# Side-chain chemistry at an antibody interface with a putative ScnA-like protein

A surface that mixes acidic and basic groups with small hydrophobic patches poses a problem of compensation, since each polar group that a binder buries gives up water and needs a new partner. The strands and loops of a putative ScnA-like protein from Pseudomonadota presented such a surface to an antibody Fv. All structures and binding changes described here were computed, and none was measured in the laboratory.

Target sequence: MPLFHAGERIRVLDLGKAGHVRIPAYVRGHVGTVVQFCGVFLNPEDLAIGNAGGCVVGCYRVEFLQTDLWTDYSEYPDDTLVTEIYEHWMEPAHG

Starting Fv: VH: QVQLVQSGAEVKKPGASVKVSCKASGYTFTQYSIHWVRQAPGQGLEWMGNIYVPRGLTNYAEKFKNRVTMTRDTSISTAYMELSRLRSDDTAVYYCARSDKESLIAYWGQGTLVTVSS VL: DIVMTQSPLSLPVTPGEPASISCRSSQNLQHRSGNTYLEWYLQKPGQSPQLLIYKVSNRLSGVPDRFSGSGSGTDFTLKISRVEAEDVGVYYCFQSLQLPYTFGQGTKVEIK

Predicted structure:
């Protein structure tokens, strides 16, 4: 079932979807690390337009280093942001 | 300059353990994962596993899962690979390597020869 | 596990001549994102491996343009348009799509 394991590096895709999406713009294109698989849920993009009959997708907690998200962030290099990312927004990354 | 400097060669007897260190410099240690790859004499490369430095999360190749432990000490920017219950076919050069944005294994340490002989 | 199979395993070449190395994977290396996770490494005698090419065809900065990668799906090729003495060593293909990551067996390129 899960495509990604804890410790795996992933890149958040930019799918260009219109409408209500749950992926913050500031993580798109950035590399994070899977820290937990959260389960399988109805696609929130379908739910946002009222489609409860959509497919289910995997949901992951993904950790981003703040220094990777913001070019001017240097105060605490170990600072992180953790957010939930759905599988269809993720690809393998290594950096 | 990104550098990964590994500990020196080791000679071990079957049944023992070895712990290889990999000291990183020239970058922020917590920003990149460390991978371990080995190469038996005259043989090809074999990926053993990796460690995500901030949380210590590891992934191991199944072949090594019950004998390998990968750790790190962020206070001295050093990663470690420990292999237990050594056998003669564990004789190899062990490399640490750092990822980058483009590839899994971009910067390599110099390698550490571990010889297992009775 | 994804098995990576290289051919030939030994490739003696005459300097100035082209060389071609084949790599075949047991599974498609393309992710649904469109990216294909195939890399090429060179290990020169007595040295650590070095990255040459990532994502099938992208040369790492500093790699001479006589090296080129191509292929898709499960079949990939590394070409050296004119082999030079400094190109000797063992070439490895490598998949970074899914755990455990795996290398091909290596192709030893040497001057005859």

Residues are numbered sequentially along each chain, without an antibody numbering scheme. Each variant was built on and compared with the baseline, the best design up to that point.

## 1. Heavy-chain S99→D

The S99→D variant's predicted engagement with the target intensified. In CDR-H3, serine had packed against target H94 and hydrogen-bonded to its backbone. Aspartate kept the packing and exchanged the hydrogen bond for a salt bridge to target R9, on a strand. This charge pairing plausibly outweighed the contacts lost at heavy-chain Q31, Y32 and K101. The variant became the baseline.

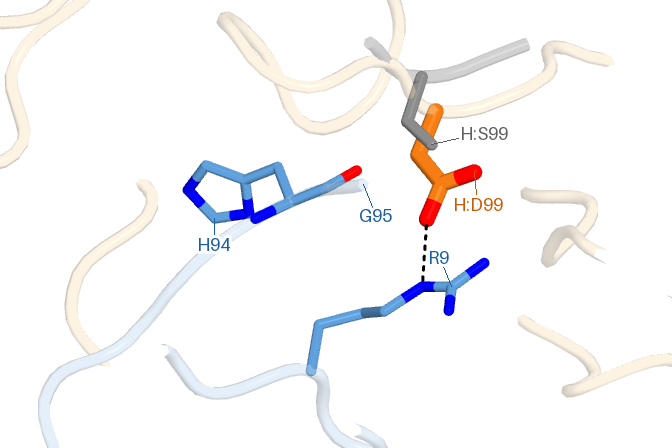
Heavy-chain S99→D near target R9, H94 and G95, with the old side chain gray, the new one orange and target residues blue. Each close-up shows one of several predicted models, with close polar atoms joined by dashes; the text counts only contacts that most of the models share.

## 2. Heavy-chain D100→F/light-chain Y37→D

Once D100→F/Y37→D was introduced, the Fv was predicted to bind far more loosely. D100, in CDR-H3, had made a backbone hydrogen bond to target G95, while Y37, in CDR-L1, had hydrogen-bonded to target E91 and the P92 backbone. No reliable bound arrangement emerged for the variant. Aspartate may have been repelled by E91, but the edits could not be separated, and both were discarded.

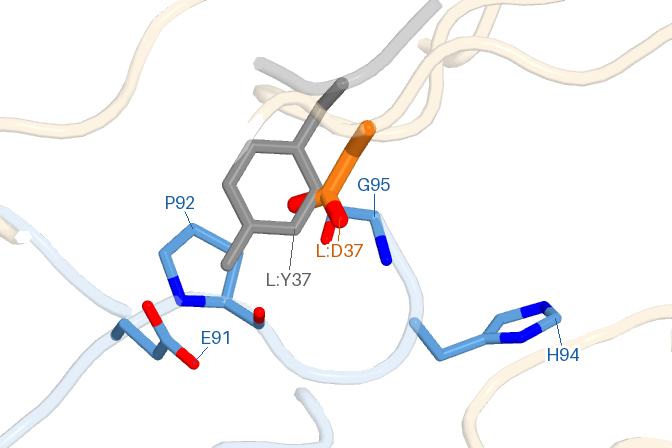
Light-chain Y37→D with target E91, P92, H94 and G95.

## 3. Light-chain R32→Y

The R32→Y variant brought neither gain nor loss in predicted binding. This CDR-L1 arginine, paired with target E87 in the starting design, only lay against target H88 in the baseline. Tyrosine preserved that contact and added hydrogen bonds to the backbone of target E87 and M90. The extra bonds yielded no evident benefit, and the baseline stood.

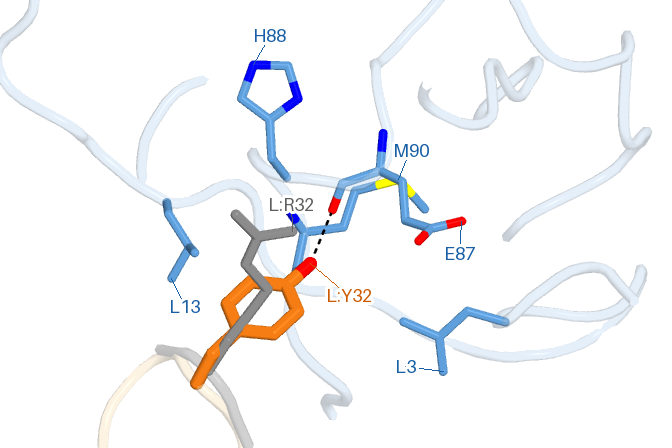
Light-chain R32→Y among target L3, L13, E87, H88 and M90.

## 4. Heavy-chain R55→Q

R55→Q was computed to weaken binding severely. From CDR-H2, arginine had lain across the target strand residues V35 and E63 and formed a salt bridge with the latter. With glutamine, the complex could not be modelled with confidence. A shorter, neutral amide presumably could not replace the arginine's combination of reach and charge, so R55 was retained.

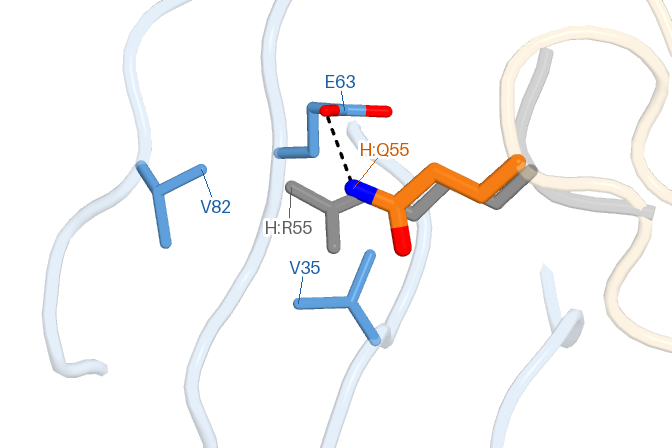
Heavy-chain R55→Q beside target V35, E63 and V82.

## 5. Light-chain Y37→I

Bearing Y37→I, the Fv bound with essentially unchanged predicted strength. Isoleucine gave up the tyrosine's contacts with target E91 and P92 and rested against target H94. Some packing was lost elsewhere, but heavy-chain K101 and E102 gained salt bridges to target D68 and R11, respectively, which may have compensated. The edit was not carried forward.

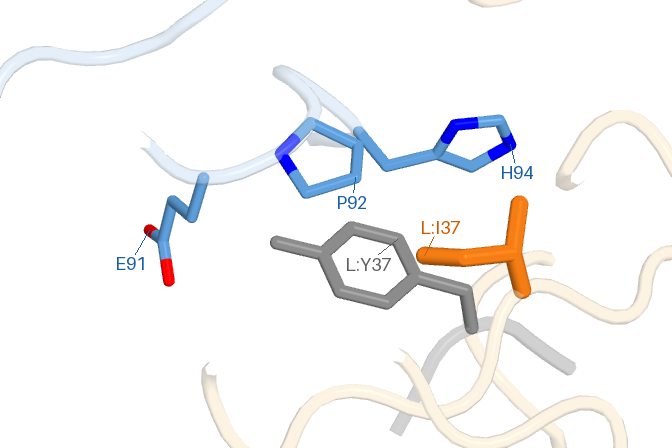
Light-chain Y37→I with target E91, P92 and H94.

## 6. Light-chain H31→F

In the H31→F variant, the modelled hold on the target was stronger. Histidine at this CDR-L1 position had packed against target E91 and P92. Phenylalanine kept both contacts and also reached L3 and F4 in the target's N-terminal loop, a hydrophobic patch that probably favored a nonpolar ring. Heavy-chain Q31 also regained a hydrogen bond to target T67. This variant became the baseline.

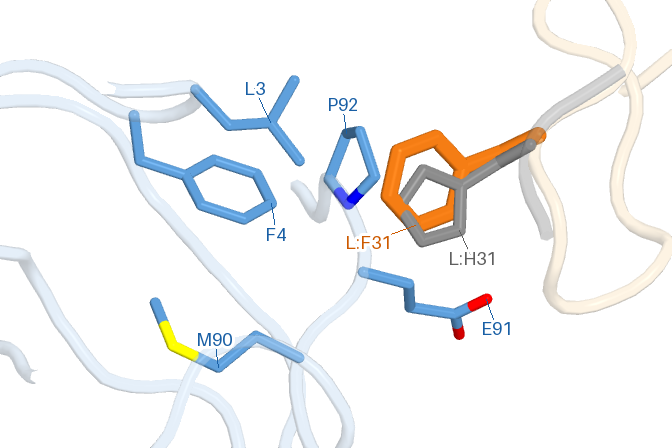
Light-chain H31→F among target L3, F4, M90, E91 and P92.

## 7. Light-chain Y37→W

With Y37→W, predicted engagement faded. Tryptophan covered target P92 and H94, as tyrosine had, but made neither of its hydrogen bonds. Because isoleucine had lacked those bonds without penalty, bulk was the likelier cause: nearby light-chain S33 lost its contacts with target E91 and L13, as though displaced by the larger ring. Tyrosine was kept.

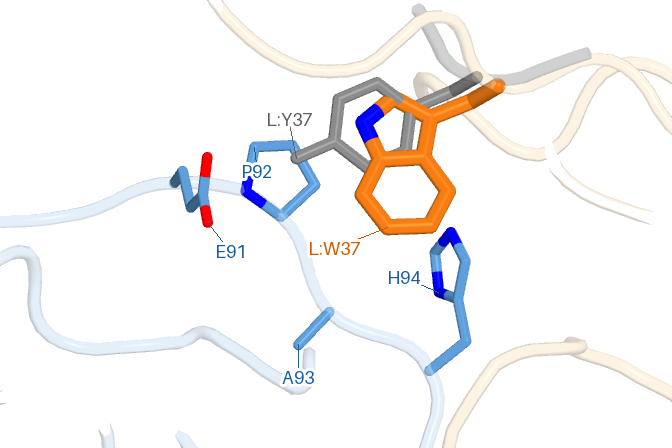
Light-chain Y37→W beside target E91, P92, A93 and H94.

## 8. Heavy-chain L57→S/light-chain S33→Y

Once L57→S/S33→Y was in place, the Fv was expected to bind more loosely. In CDR-H2, leucine had touched target A6 and G7, whereas serine reached only A6. In CDR-L1, S33 had packed against target L13 and hydrogen-bonded to target E91, whereas tyrosine found no stable partner. Either loss could have been responsible, and neither edit was kept.

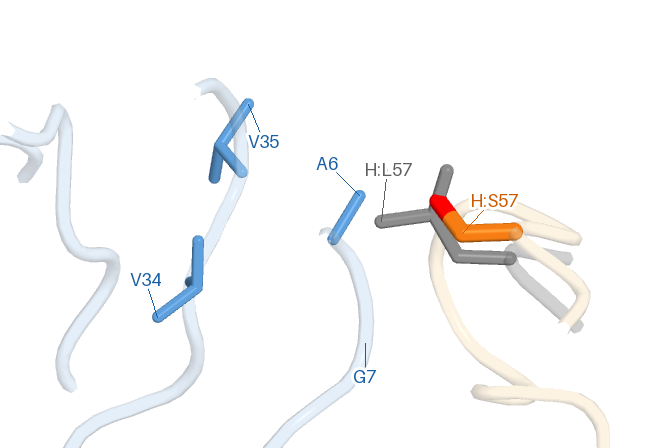
Heavy-chain L57→S with target A6, G7, V34 and V35.

## 9. Heavy-chain Y52→W/L104→S

The Y52→W/L104→S variant was neutral for predicted binding. Tryptophan in CDR-H2 lost the tyrosine's hydrogen bond to target E63 but extended its packing from target T33 to R9 and L65. Serine in CDR-H3 scarcely reached target H94, against which leucine had rested, and the salt bridge from heavy-chain D99 to target R9 disappeared. Broader aromatic contact may have offset these losses. The baseline was unchanged.

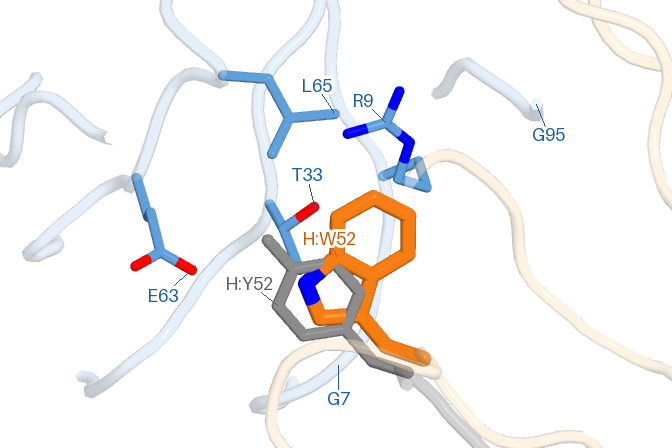
Heavy-chain Y52→W among target G7, R9, T33, E63, L65 and G95.

## 10. Light-chain S33→T

The expectation for S33→T was that binding stayed about the same. Threonine reproduced the serine's packing against target L13 and E91 and its hydrogen bond to E91, although light-chain Y37 lost its own bond to that glutamate. The position apparently accommodated either small hydroxyl side chain, and serine remained.

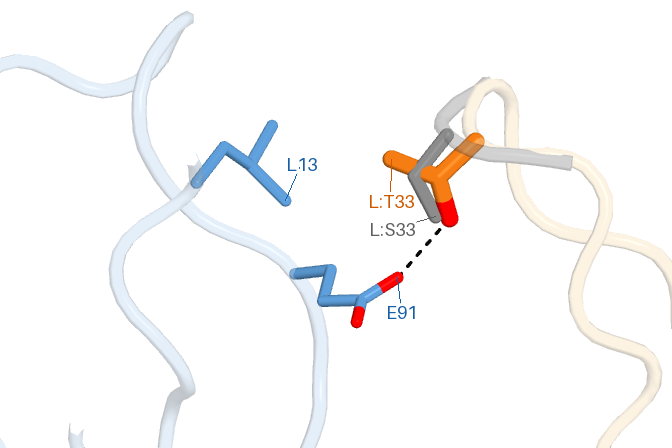
Light-chain S33→T beside target L13 and E91.

## 11. Heavy-chain L57→F

Bearing L57→F, the Fv showed about the same computed affinity. Phenylalanine kept the leucine's contacts with target A6 and G7 and added V35, while heavy-chain Q31 lost its hydrogen bond to target T67. These small target residues may have offered little more surface for a ring to bury. The edit was set aside.

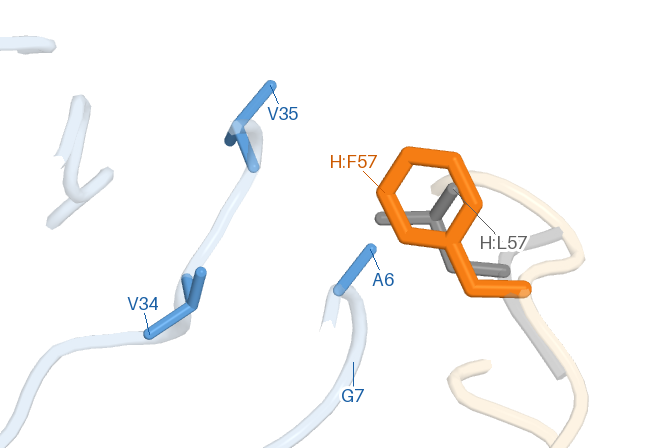
Heavy-chain L57→F with target A6, G7, V34 and V35.

## 12. Light-chain L99→D

In the L99→D variant, the predicted hold was weaker. This CDR-L3 leucine had packed against target H5 and E8. Aspartate hydrogen-bonded to H5 but placed its negative charge close to E8, and heavy-chain L57 came away from target A6 and G7. Repulsion and lost packing probably outweighed the new polar contacts, which included one from light-chain Y101 to target E8. Leucine stayed.

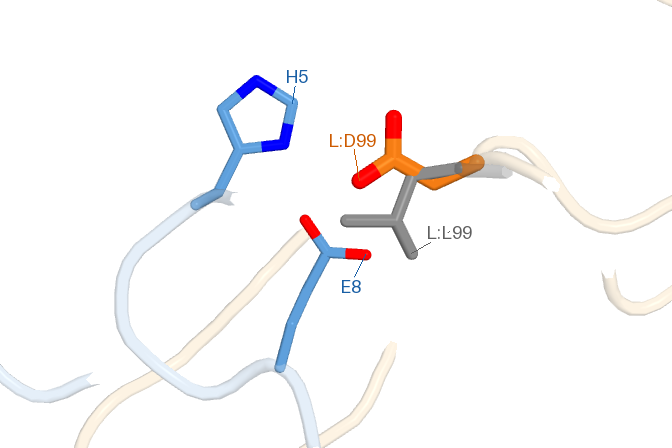
Light-chain L99→D beside target H5 and E8.

## 13. Heavy-chain S103→G/light-chain R32→Y

The S103→G/R32→Y variant's engagement was predicted to intensify. Serine in CDR-H3 had only grazed target H94, whereas glycine bonded to it through the backbone. Heavy-chain E102 and L104 also gained contacts with the target's H94–G95 end, although heavy-chain T30 and Q31 lost hydrogen bonds. In CDR-L1, tyrosine kept the arginine's bond to the target E87 backbone and added contacts with M90 and H88.

R32→Y alone had been neutral, suggesting that glycine's flexibility helped CDR-H3 settle against the target. That test preceded light-chain H31→F, however, and glycine was never tried alone, so the credit remained uncertain. Both edits entered the baseline.

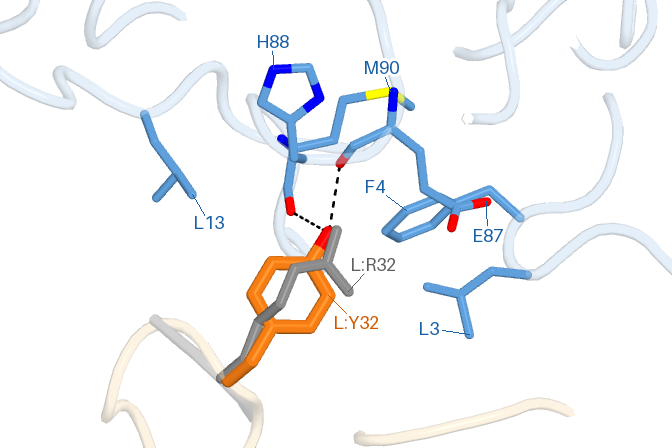
Light-chain R32→Y among target L3, F4, L13, E87, H88 and M90.

## 14. Light-chain E39→T

Once E39→T was made, the Fv was predicted to bind much as before. The CDR-L1 glutamate had been at the margin of target H94, and threonine made no persistent contact. The position seemed too peripheral for this change to matter, and the edit was not kept.

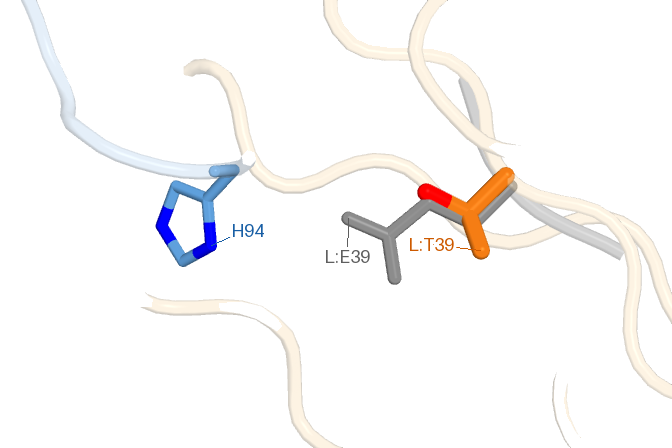
Light-chain E39→T near target H94.

## 15. Heavy-chain N59→Q

The N59→Q variant offered no predicted gain or loss. Asparagine in CDR-H2 had hydrogen-bonded to the backbone of target A6, whereas the longer glutamine packed against target G7 and E8. Heavy-chain D99 and light-chain L99 each lost some packing. The exchanges appeared to balance, and the baseline stood.

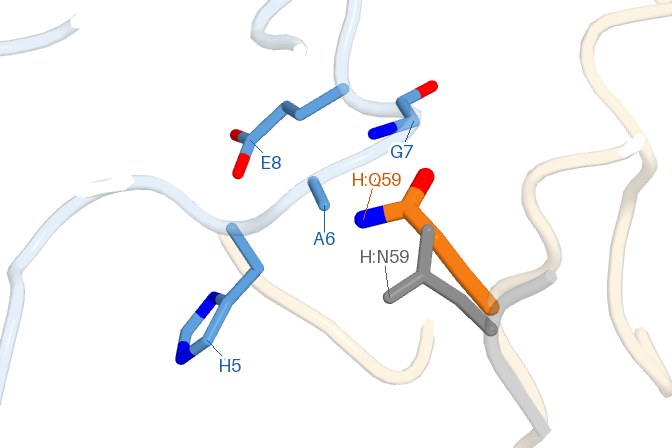
Heavy-chain N59→Q with target H5, A6, G7 and E8.

## The resulting design and the preferences of the site

The best design was variant 13, which combined heavy-chain S99→D/S103→G with light-chain H31→F/R32→Y. It was predicted to bind far better than the starting Fv, through a confidently modelled interface.

Final Fv: VH: QVQLVQSGAEVKKPGASVKVSCKASGYTFTQYSIHWVRQAPGQGLEWMGNIYVPRGLTNYAEKFKNRVTMTRDTSISTAYMELSRLRSDDTAVYYCARDDKEGLIAYWGQGTLVTVSS VL: DIVMTQSPLSLPVTPGEPASISCRSSQNLQFYSGNTYLEWYLQKPGQSPQLLIYKVSNRLSGVPDRFSGSGSGTDFTLKISRVEAEDVGVYYCFQSLQLPYTFGQGTKVEIK

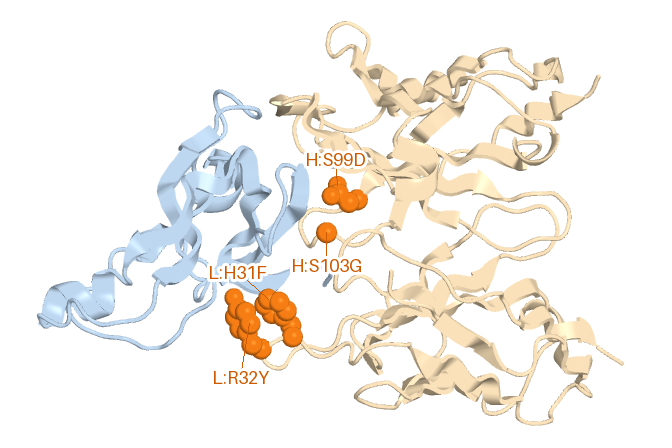
The whole final complex, with the target pale blue, the Fv pale orange and side chains that differ from the start shown as orange spheres.

On the target's strands, the predictions favored complementary charges: arginine at heavy-chain 55 against E63 and aspartate at heavy-chain 99 against R9. Near the target's N-terminus they favored nonpolar side chains, with phenylalanine at light-chain 31 over L3 and F4, and leucine at light-chain 99 against H5 and E8. Target E91 was suited by serine or threonine at light-chain 33, with tyrosine or isoleucine tolerated at light-chain 37. Glycine at heavy-chain 103, approaching target H94, was favored jointly with tyrosine at light-chain 32, beside target E87, H88 and M90.

The predictions argued against replacing heavy-chain R55 with a neutral amide, placing an acid beside target E8, or putting tryptophan at light-chain 37. Aspartate at light-chain 37 and tyrosine at light-chain 33 were also suspect, although each was tested only with another edit. Added contacts alone were often not enough, and the predictions favored those that matched the charge, polarity and available space of the target surface.